Engineer: The target is a glutaredoxin domain-containing protein from Micrococcales, and the binder is a nanobody.

Target sequence: MTTDDAQRQPQATWASAQSMLADDHAVVLWKPDCEFSAQLMDELRGHPAITWVNVREDEDANARVRELNDGNELTPTVLVGEQVFRNPSADELRATLPG

Starting design: EVQLVESGGGLVQAGGSLGLSCSASGLTVSDYSIGWYRQAPGKQREFVARIMTNGRTAYADTVKGRFTISRDNAKNTVYLQMNSLKPEDTAVYYCSSNRIGSGQYWGQGTLVTVSS

Backbone model:
């Protein structure tokens, strides 16, 4: 277990995550009580091309995830450039990201 | 109206090859990320391969080296060439389009059965 804080995955705001949207970077809209979100975070913890936004702690992120999903707080929802992945597997996300 | 139509499924022996097609209408395939997914009975749908708008491709580890995705813009069609097929590749194969601001579209699927 590393002692640096990079492994704790500090939560980005939606405002800052918007600047990270790119074809080589994933923004994950997630919530702690979601089993699929938790599994995705466990499998991808510390990935340098992933930004995590907790939709229960950021009202703009919550609005965004609902906007992308017909009003539903559906997590995990992942943005890579102009692509939207709804409940993707870690394997699909790794394959989509470069490196 | 957007439609994606898969074709090319069938019965094939293990070690054989099969080519699938995803023909699109109502959208231009080069403007979308197009992915192939598959679902075996009793299992969750899983990612197989994707071709992105810039032509970059991605593959699930279980098919890497055996499957090849490609796009023919003139025919508005995405292909999945499947080689060295195994019984565990047996599934219904679906294509799907992906882009922010558009609805996600799925085909009706094409069945691939790989016999030992």
């Amino acid at each position: 277990m590393t002692t640096d804080d990079a492994q704790r995955q500090p939560q980005a705001t939606w405002a800052s995550a918007q600047s990270m949207l790119a074809d080589d970077h994933a923004v994950v809209l997630w919530k702690p009580d979601c089993e699929f979100s938790a599994q995705l975070m466990d499998e991808l913890r510390g990935h340098p091309a992933i930004t995590w936004v907790n939709v229960r702690e950021d009202e703009d992120a919550n609005a965004r995830v609902r906007e992308l999903n017909d009003g539903n707080e559906l997590t995990p929802t992942v943005l890579v450039g102009e692509q939207v992945f709804r409940n993707p597997s870690a394997d699909e996300l790794r394959a989509t990201l470069p490196g | 109206e957007v439609q994606l139509v898969e074709s090319g499924g069938g019965l094939v022996q293990a070690g054989g090859s099969l080519g699938l097609s995803c023909s699109a209408s109502g959208l231009t395939v080069s403007d979308y990320s197009i992915g192939w997914y598959r679902q075996a009975p009793g299992k969750q749908r899983e990612f197989v391969a994707r071709i992105m708008t810039n032509g970059r491709t991605a593959y699930a580890d279980t098919v890497k080296g055996r499957f090849t995705i490609s796009r023919d813009n003139a025919k508005n069609t995405v292909y999945l060439q499947m080689n060295s097929l195994k019984p565990e590749d047996t599934a219904v194969y679906y294509c799907s389009s992906n882009r922010i601001g558009s609805g996600q579209y799925w085909g009706q699927g094409t069945l691939v059965t790989v016999s030992s």

Numbering each chain sequentially, how does the design sit?

Analyst: All structures and binding outcomes here come from computer models, not measurements. The nanobody covers a target strand and helix. On the strand side, its Ser33 hydrogen-bonds to the target's Gln83, while CDR3 residues Asn98, Arg99 and Ile100 run along Glu82 to Val84. On the helix side, its Tyr37, Phe47 and Arg50 meet the target's Glu92, and Met52, Arg56 and Ala58 reach Ala95 or Thr96.

Engineer: The first trial is R56D+R99S in the binder. What is the expected outcome?

Analyst: Binding is likely much impaired. Arg56 in CDR2 hydrogen-bonds to the backbone of the target's Thr96, and Arg99 in CDR3 forms a salt bridge with its Glu82. Without them, no reliable pose emerges. Losing positive charge beside an acidic surface may be responsible, but neither mutation can be blamed alone.

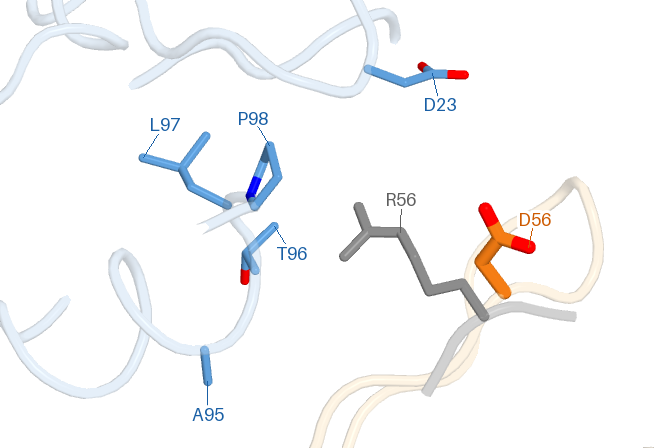
R56D near the target's Asp23 and Thr96, with the old side chain gray, the new one orange and target residues blue, as in all close-ups. The close-ups each come from a single predicted structure, whose polar contacts are dashed; some don't hold up in repeat predictions, and the text doesn't count them.

Engineer: Does R50T+N98Q improve complementarity?

Analyst: No, predicted binding worsens sharply, and the placement becomes uncertain. Arg50 in CDR2 lies against the target's Phe85 and pairs with Glu92, while Asn98 hydrogen-bonds to its Val84 backbone. Threonine is short and uncharged, and glutamine may overshoot; either could matter.

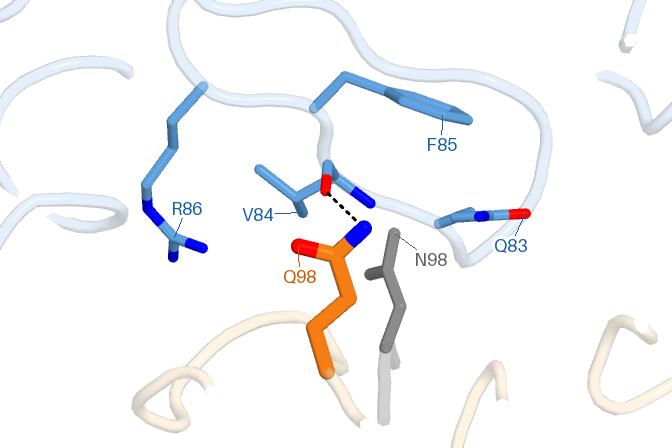
N98Q beside the target strand from Gln83 to Arg86.

Engineer: Is N54T+S102Y an improvement?

Analyst: Yes, a predicted improvement, so both mutations enter the current lead. Neither original residue holds a steady contact. Thr54 in CDR2 now grazes the target's Asp23, while Tyr102 in CDR3 still has no lasting partner. So little contact doesn't explain the gain.

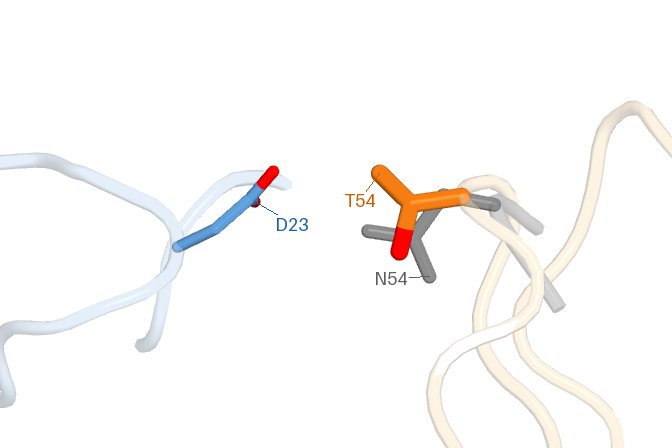
N54T and the target's Asp23.

Engineer: Does binding survive I100G intact?

Analyst: No, it is expected to weaken greatly. Ile100 nestles against the target's Leu79, Glu82, Gln83 and Val84, and pairs backbone to backbone with Glu82. With glycine, the model cannot settle on a pose. Removing the side chain probably both empties that patch and loosens the loop.

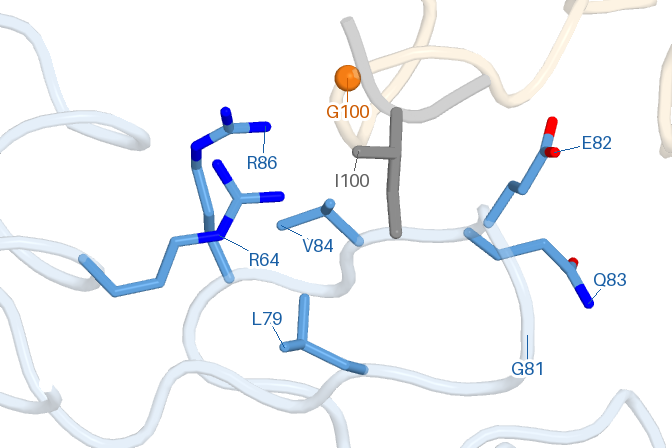
I100G among the target's Leu79, Glu82, Gln83 and Val84.

Engineer: G101D: keep or toss?

Analyst: Toss; modelled binding is far worse. Neither glycine nor aspartate at this CDR3 position finds a steady partner, and the binder's Asn98 and Ile100 both lose their packing against the target's Gln83. In this loop, aspartate seems to disturb its neighbours without compensation.

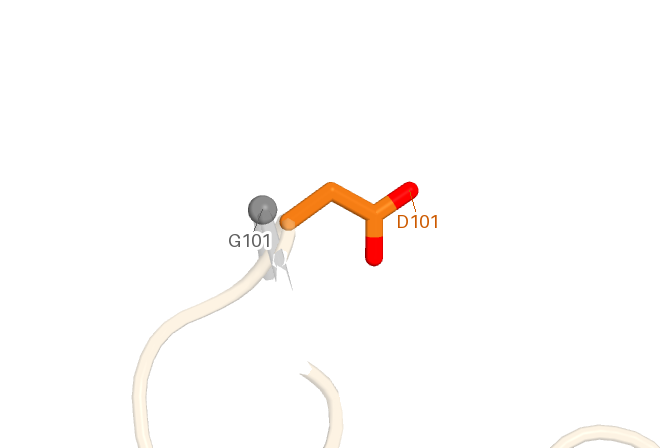
G101D, with no target residue close enough to be drawn.

Engineer: How should R50L compare with the current lead?

Analyst: It is likely to bind far less well, with no dependable pose. Leucine could in principle pack against the target's Phe85, but cannot replace the salt bridge to Glu92. This single mutation suggests that position 50 needs arginine's charge or reach, which threonine also lacks.

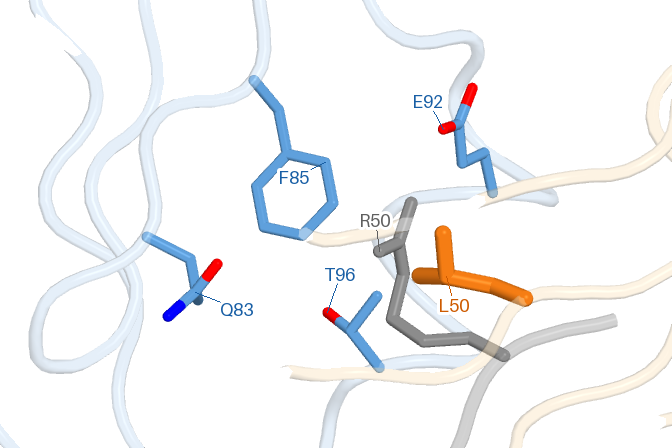
R50L near the target's Phe85 and Glu92.

Engineer: Does I100V+G103P give a better fit?

Analyst: Yes, predicted binding improves, and both mutations are carried forward. Val100 keeps the backbone bond and packing with the target's Glu82, but gives up Leu79, Gln83 and Val84. Pro103, like the glycine before it, makes no steady contact. Proline may stiffen CDR3 helpfully, though the contacts don't explain the gain or apportion it.

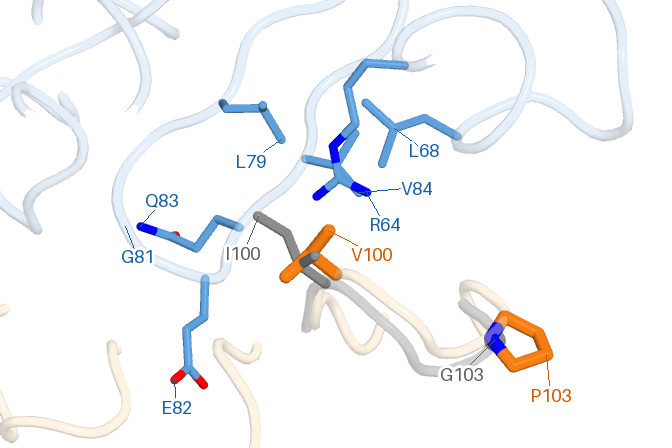
I100V and G103P, with target residues including Leu79, Glu82 and Val84.

Engineer: Is Q104Y an advance on the current lead?

Analyst: No, the prediction is roughly equal, so Gln104 stays. This CDR3 glutamine only brushes the target's Arg86, whereas tyrosine rests on Val84 and hydrogen-bonds to its backbone. Added contact need not bring a net benefit.

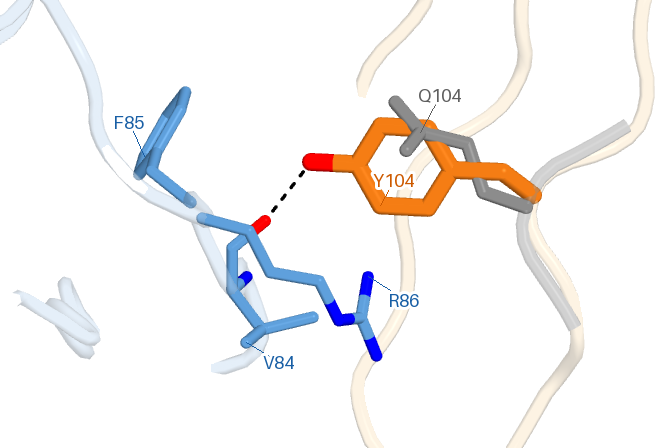
Q104Y beside the target's Val84, Phe85 and Arg86.

Engineer: Does binding hold up with A58I?

Analyst: No, computed binding falls steeply, and the pose becomes unreliable. Ala58 in CDR2 sits against Ala95 on the target helix. Two small side chains allow a close approach, which bulky isoleucine probably obstructs.

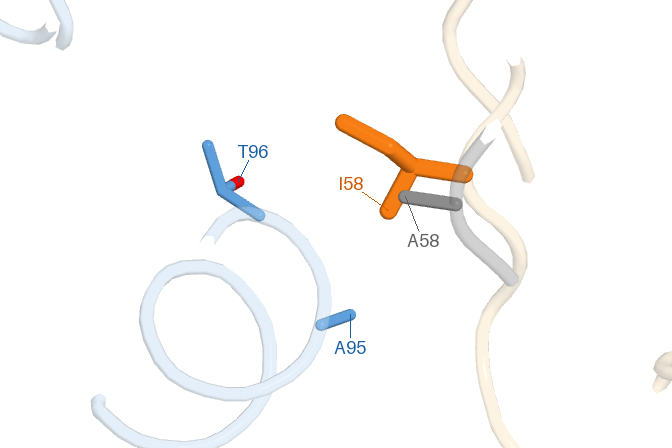
A58I facing the target's Ala95 and Thr96.

Engineer: Keep or toss M52N+A58V?

Analyst: Toss; expected binding is much worse, with no convincing placement. In the current lead, Met52 in CDR2 packs against the target's Gln83 and Thr96, and asparagine is shorter and more polar. Valine may crowd the target's Ala95, as isoleucine seems to, but the two effects cannot be separated.

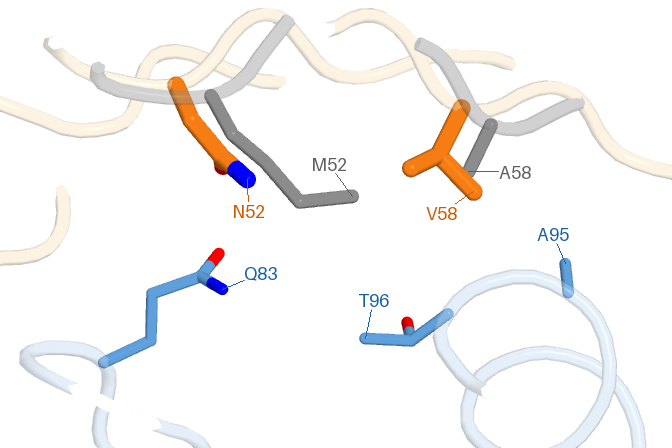
M52N and A58V near the target's Gln83, Ala95 and Thr96.

Engineer: What is the forecast for R56Y+Y59H?

Analyst: Binding is likely far poorer, and the model finds no trustworthy pose. Both mutations are in CDR2, where Arg56 bonds to the target's Thr96 backbone and Tyr59 merely skims Ala95. Losing arginine's flexible hydrogen-bond donor is the likelier cause, although this pair cannot establish that.

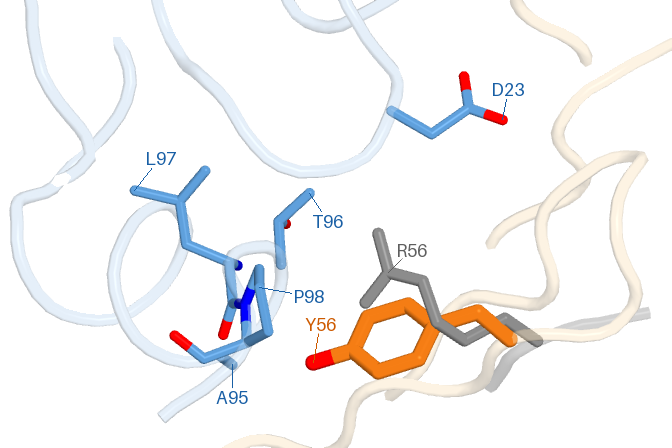
R56Y near the target's Asp23 and residues Ala95 to Pro98.

Engineer: Does G101D improve complementarity in the current lead, which now has Val100 and Pro103?

Analyst: Yes, predicted binding improves, and Asp101 is kept. Where glycine has no steady contact, aspartate now forms a salt bridge with Arg64 on a target helix. Only I100V+G103P separates this from the earlier trial, so that pair presumably positions the loop for the charges to meet. A mutation's value can depend on its neighbours.

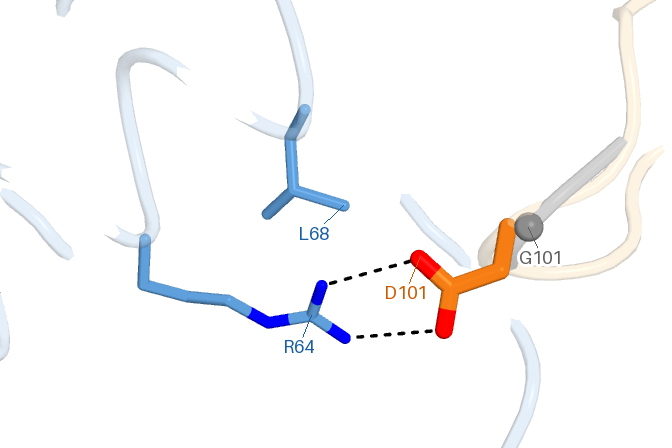
G101D with the target's Arg64 and Leu68.

Engineer: Is N98S+Q104A a step forward?

Analyst: No, the prediction is a large step backward. Ser98 retains the hydrogen bond to the target's Val84 backbone but loses asparagine's packing on Gln83, which the binder's Val100 picks up. Ala104, like glutamine, just grazes Arg86. The lost packing may contribute, but these modest shifts hardly explain so large a drop.

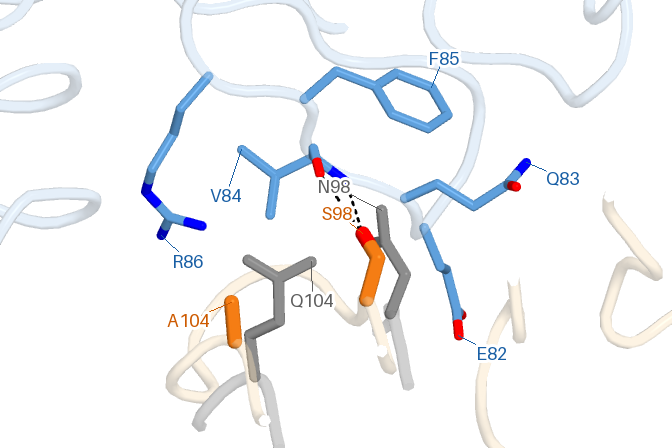
N98S and Q104A along the target's Glu82 to Arg86.

Engineer: Does binding come through R56V intact?

Analyst: No, it weakens greatly in the model. Arg56 now hydrogen-bonds to the backbones of the target's Asp23 and Thr96, and valine makes no stable contact. The binder's Arg50 gains a bond to Thr96, but Met52 loses its packing there and Ala58 leaves Ala95. Arg56 apparently anchors this side of CDR2, consistent with the aspartate and tyrosine trials.

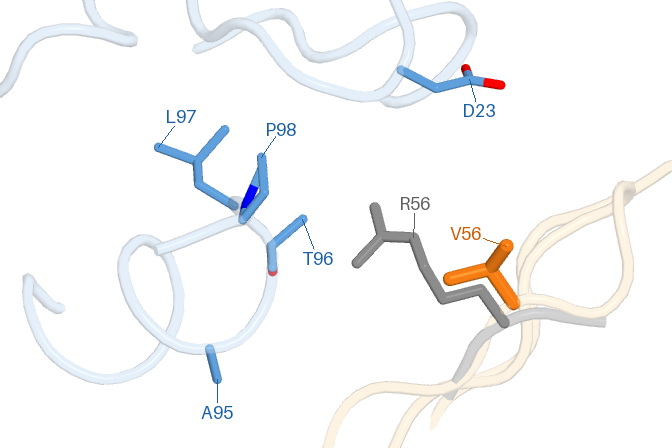
R56V near the target's Asp23 and Thr96.

Engineer: V100I+Q104R: keep or toss?

Analyst: Toss; predicted binding worsens. Ile100 keeps the contacts with the target's Glu82 and adds Leu68 and Leu79, while Arg104 brushes Val84 instead of Arg86. The binder's Arg50 gains bonds to Gln83 and Thr96, and Met52 meets Asp23, but Ala58 loses Ala95. The nanobody may shift into a poorer fit, with neither mutation clearly responsible.

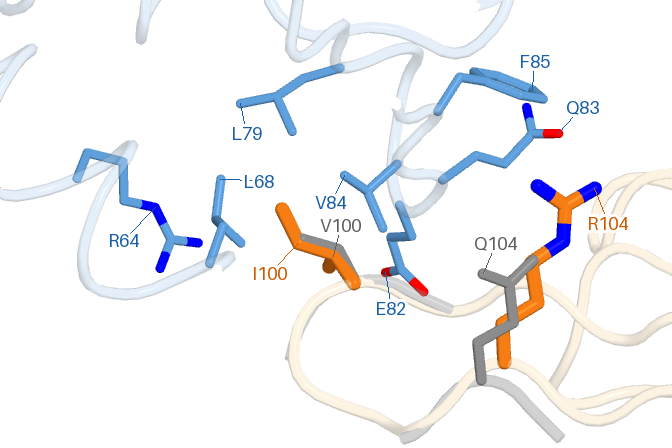
V100I and Q104R near the target's Leu68, Leu79, Glu82 and Val84.

Engineer: What is expected of T54S+N98G?

Analyst: Binding is likely impaired, so the current lead stands. Ser54 loses the light touch on the target's Asp23. Gly98 bonds to Val84 through its own backbone but no longer packs on Gln83. The binder's Ser33 switches to a backbone bond with Gln83, Val100 reaches Leu68, and Gln104 bonds to Arg86, yet Asp101 loses its salt bridge with Arg64. A more flexible CDR3 could explain that, though glycine isn't tested alone.

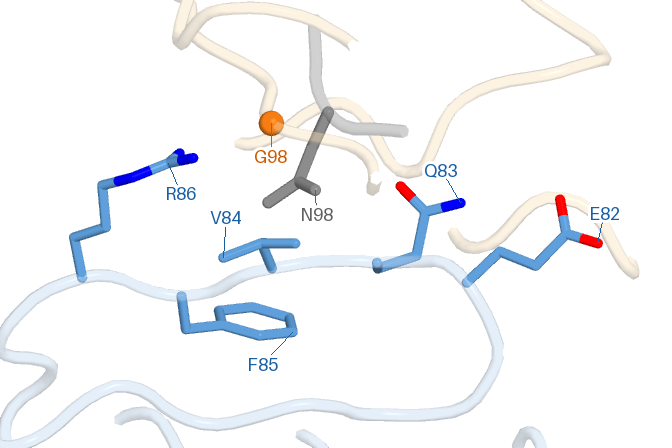
N98G beside the target's Gln83 and Val84.

Engineer: Which design is best overall?

Analyst: The one carrying N54T+I100V+G101D+S102Y+G103P. It is predicted to bind far better than the start, with a confidently modelled interface.

Final design: EVQLVESGGGLVQAGGSLGLSCSASGLTVSDYSIGWYRQAPGKQREFVARIMTTGRTAYADTVKGRFTISRDNAKNTVYLQMNSLKPEDTAVYYCSSNRVDYPQYWGQGTLVTVSS

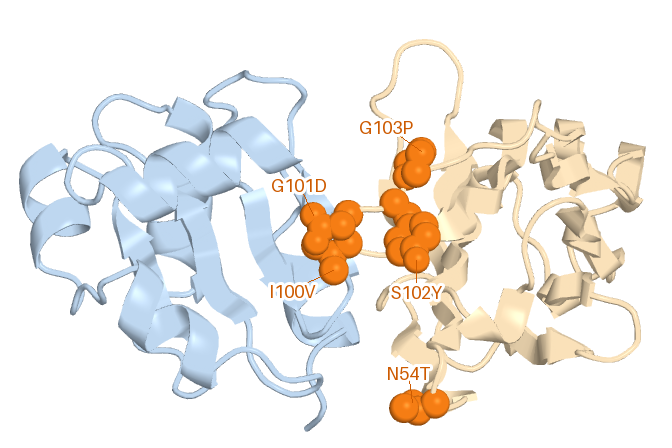
The whole final complex, with the target pale blue, the binder pale orange and side chains that differ from the start as orange spheres.

Engineer: What does this target want from a binder?

Analyst: The predictions favor long, positively charged side chains in CDR2: Arg50 for the target's Glu92 and Phe85, and Arg56 for the Asp23 and Thr96 backbones. They also favor a small Ala58 against Ala95. Met52 packs on Thr96 and is changed only in a pair. Ser33 at Gln83, and the aromatic Tyr37 and Phe47 around Glu92, persist but are never varied.

In CDR3, the predictions favor Asn98 against the target's Gln83 and Val84, and a branched hydrophobic residue at 100 whose backbone pairs with Glu82. An acidic residue at 101 can engage Arg64, but helps here only alongside Val100 and Pro103. The predictions argue against replacing either CDR2 arginine, enlarging position 58, putting glycine at 100, or assuming that extra contacts will improve predicted binding.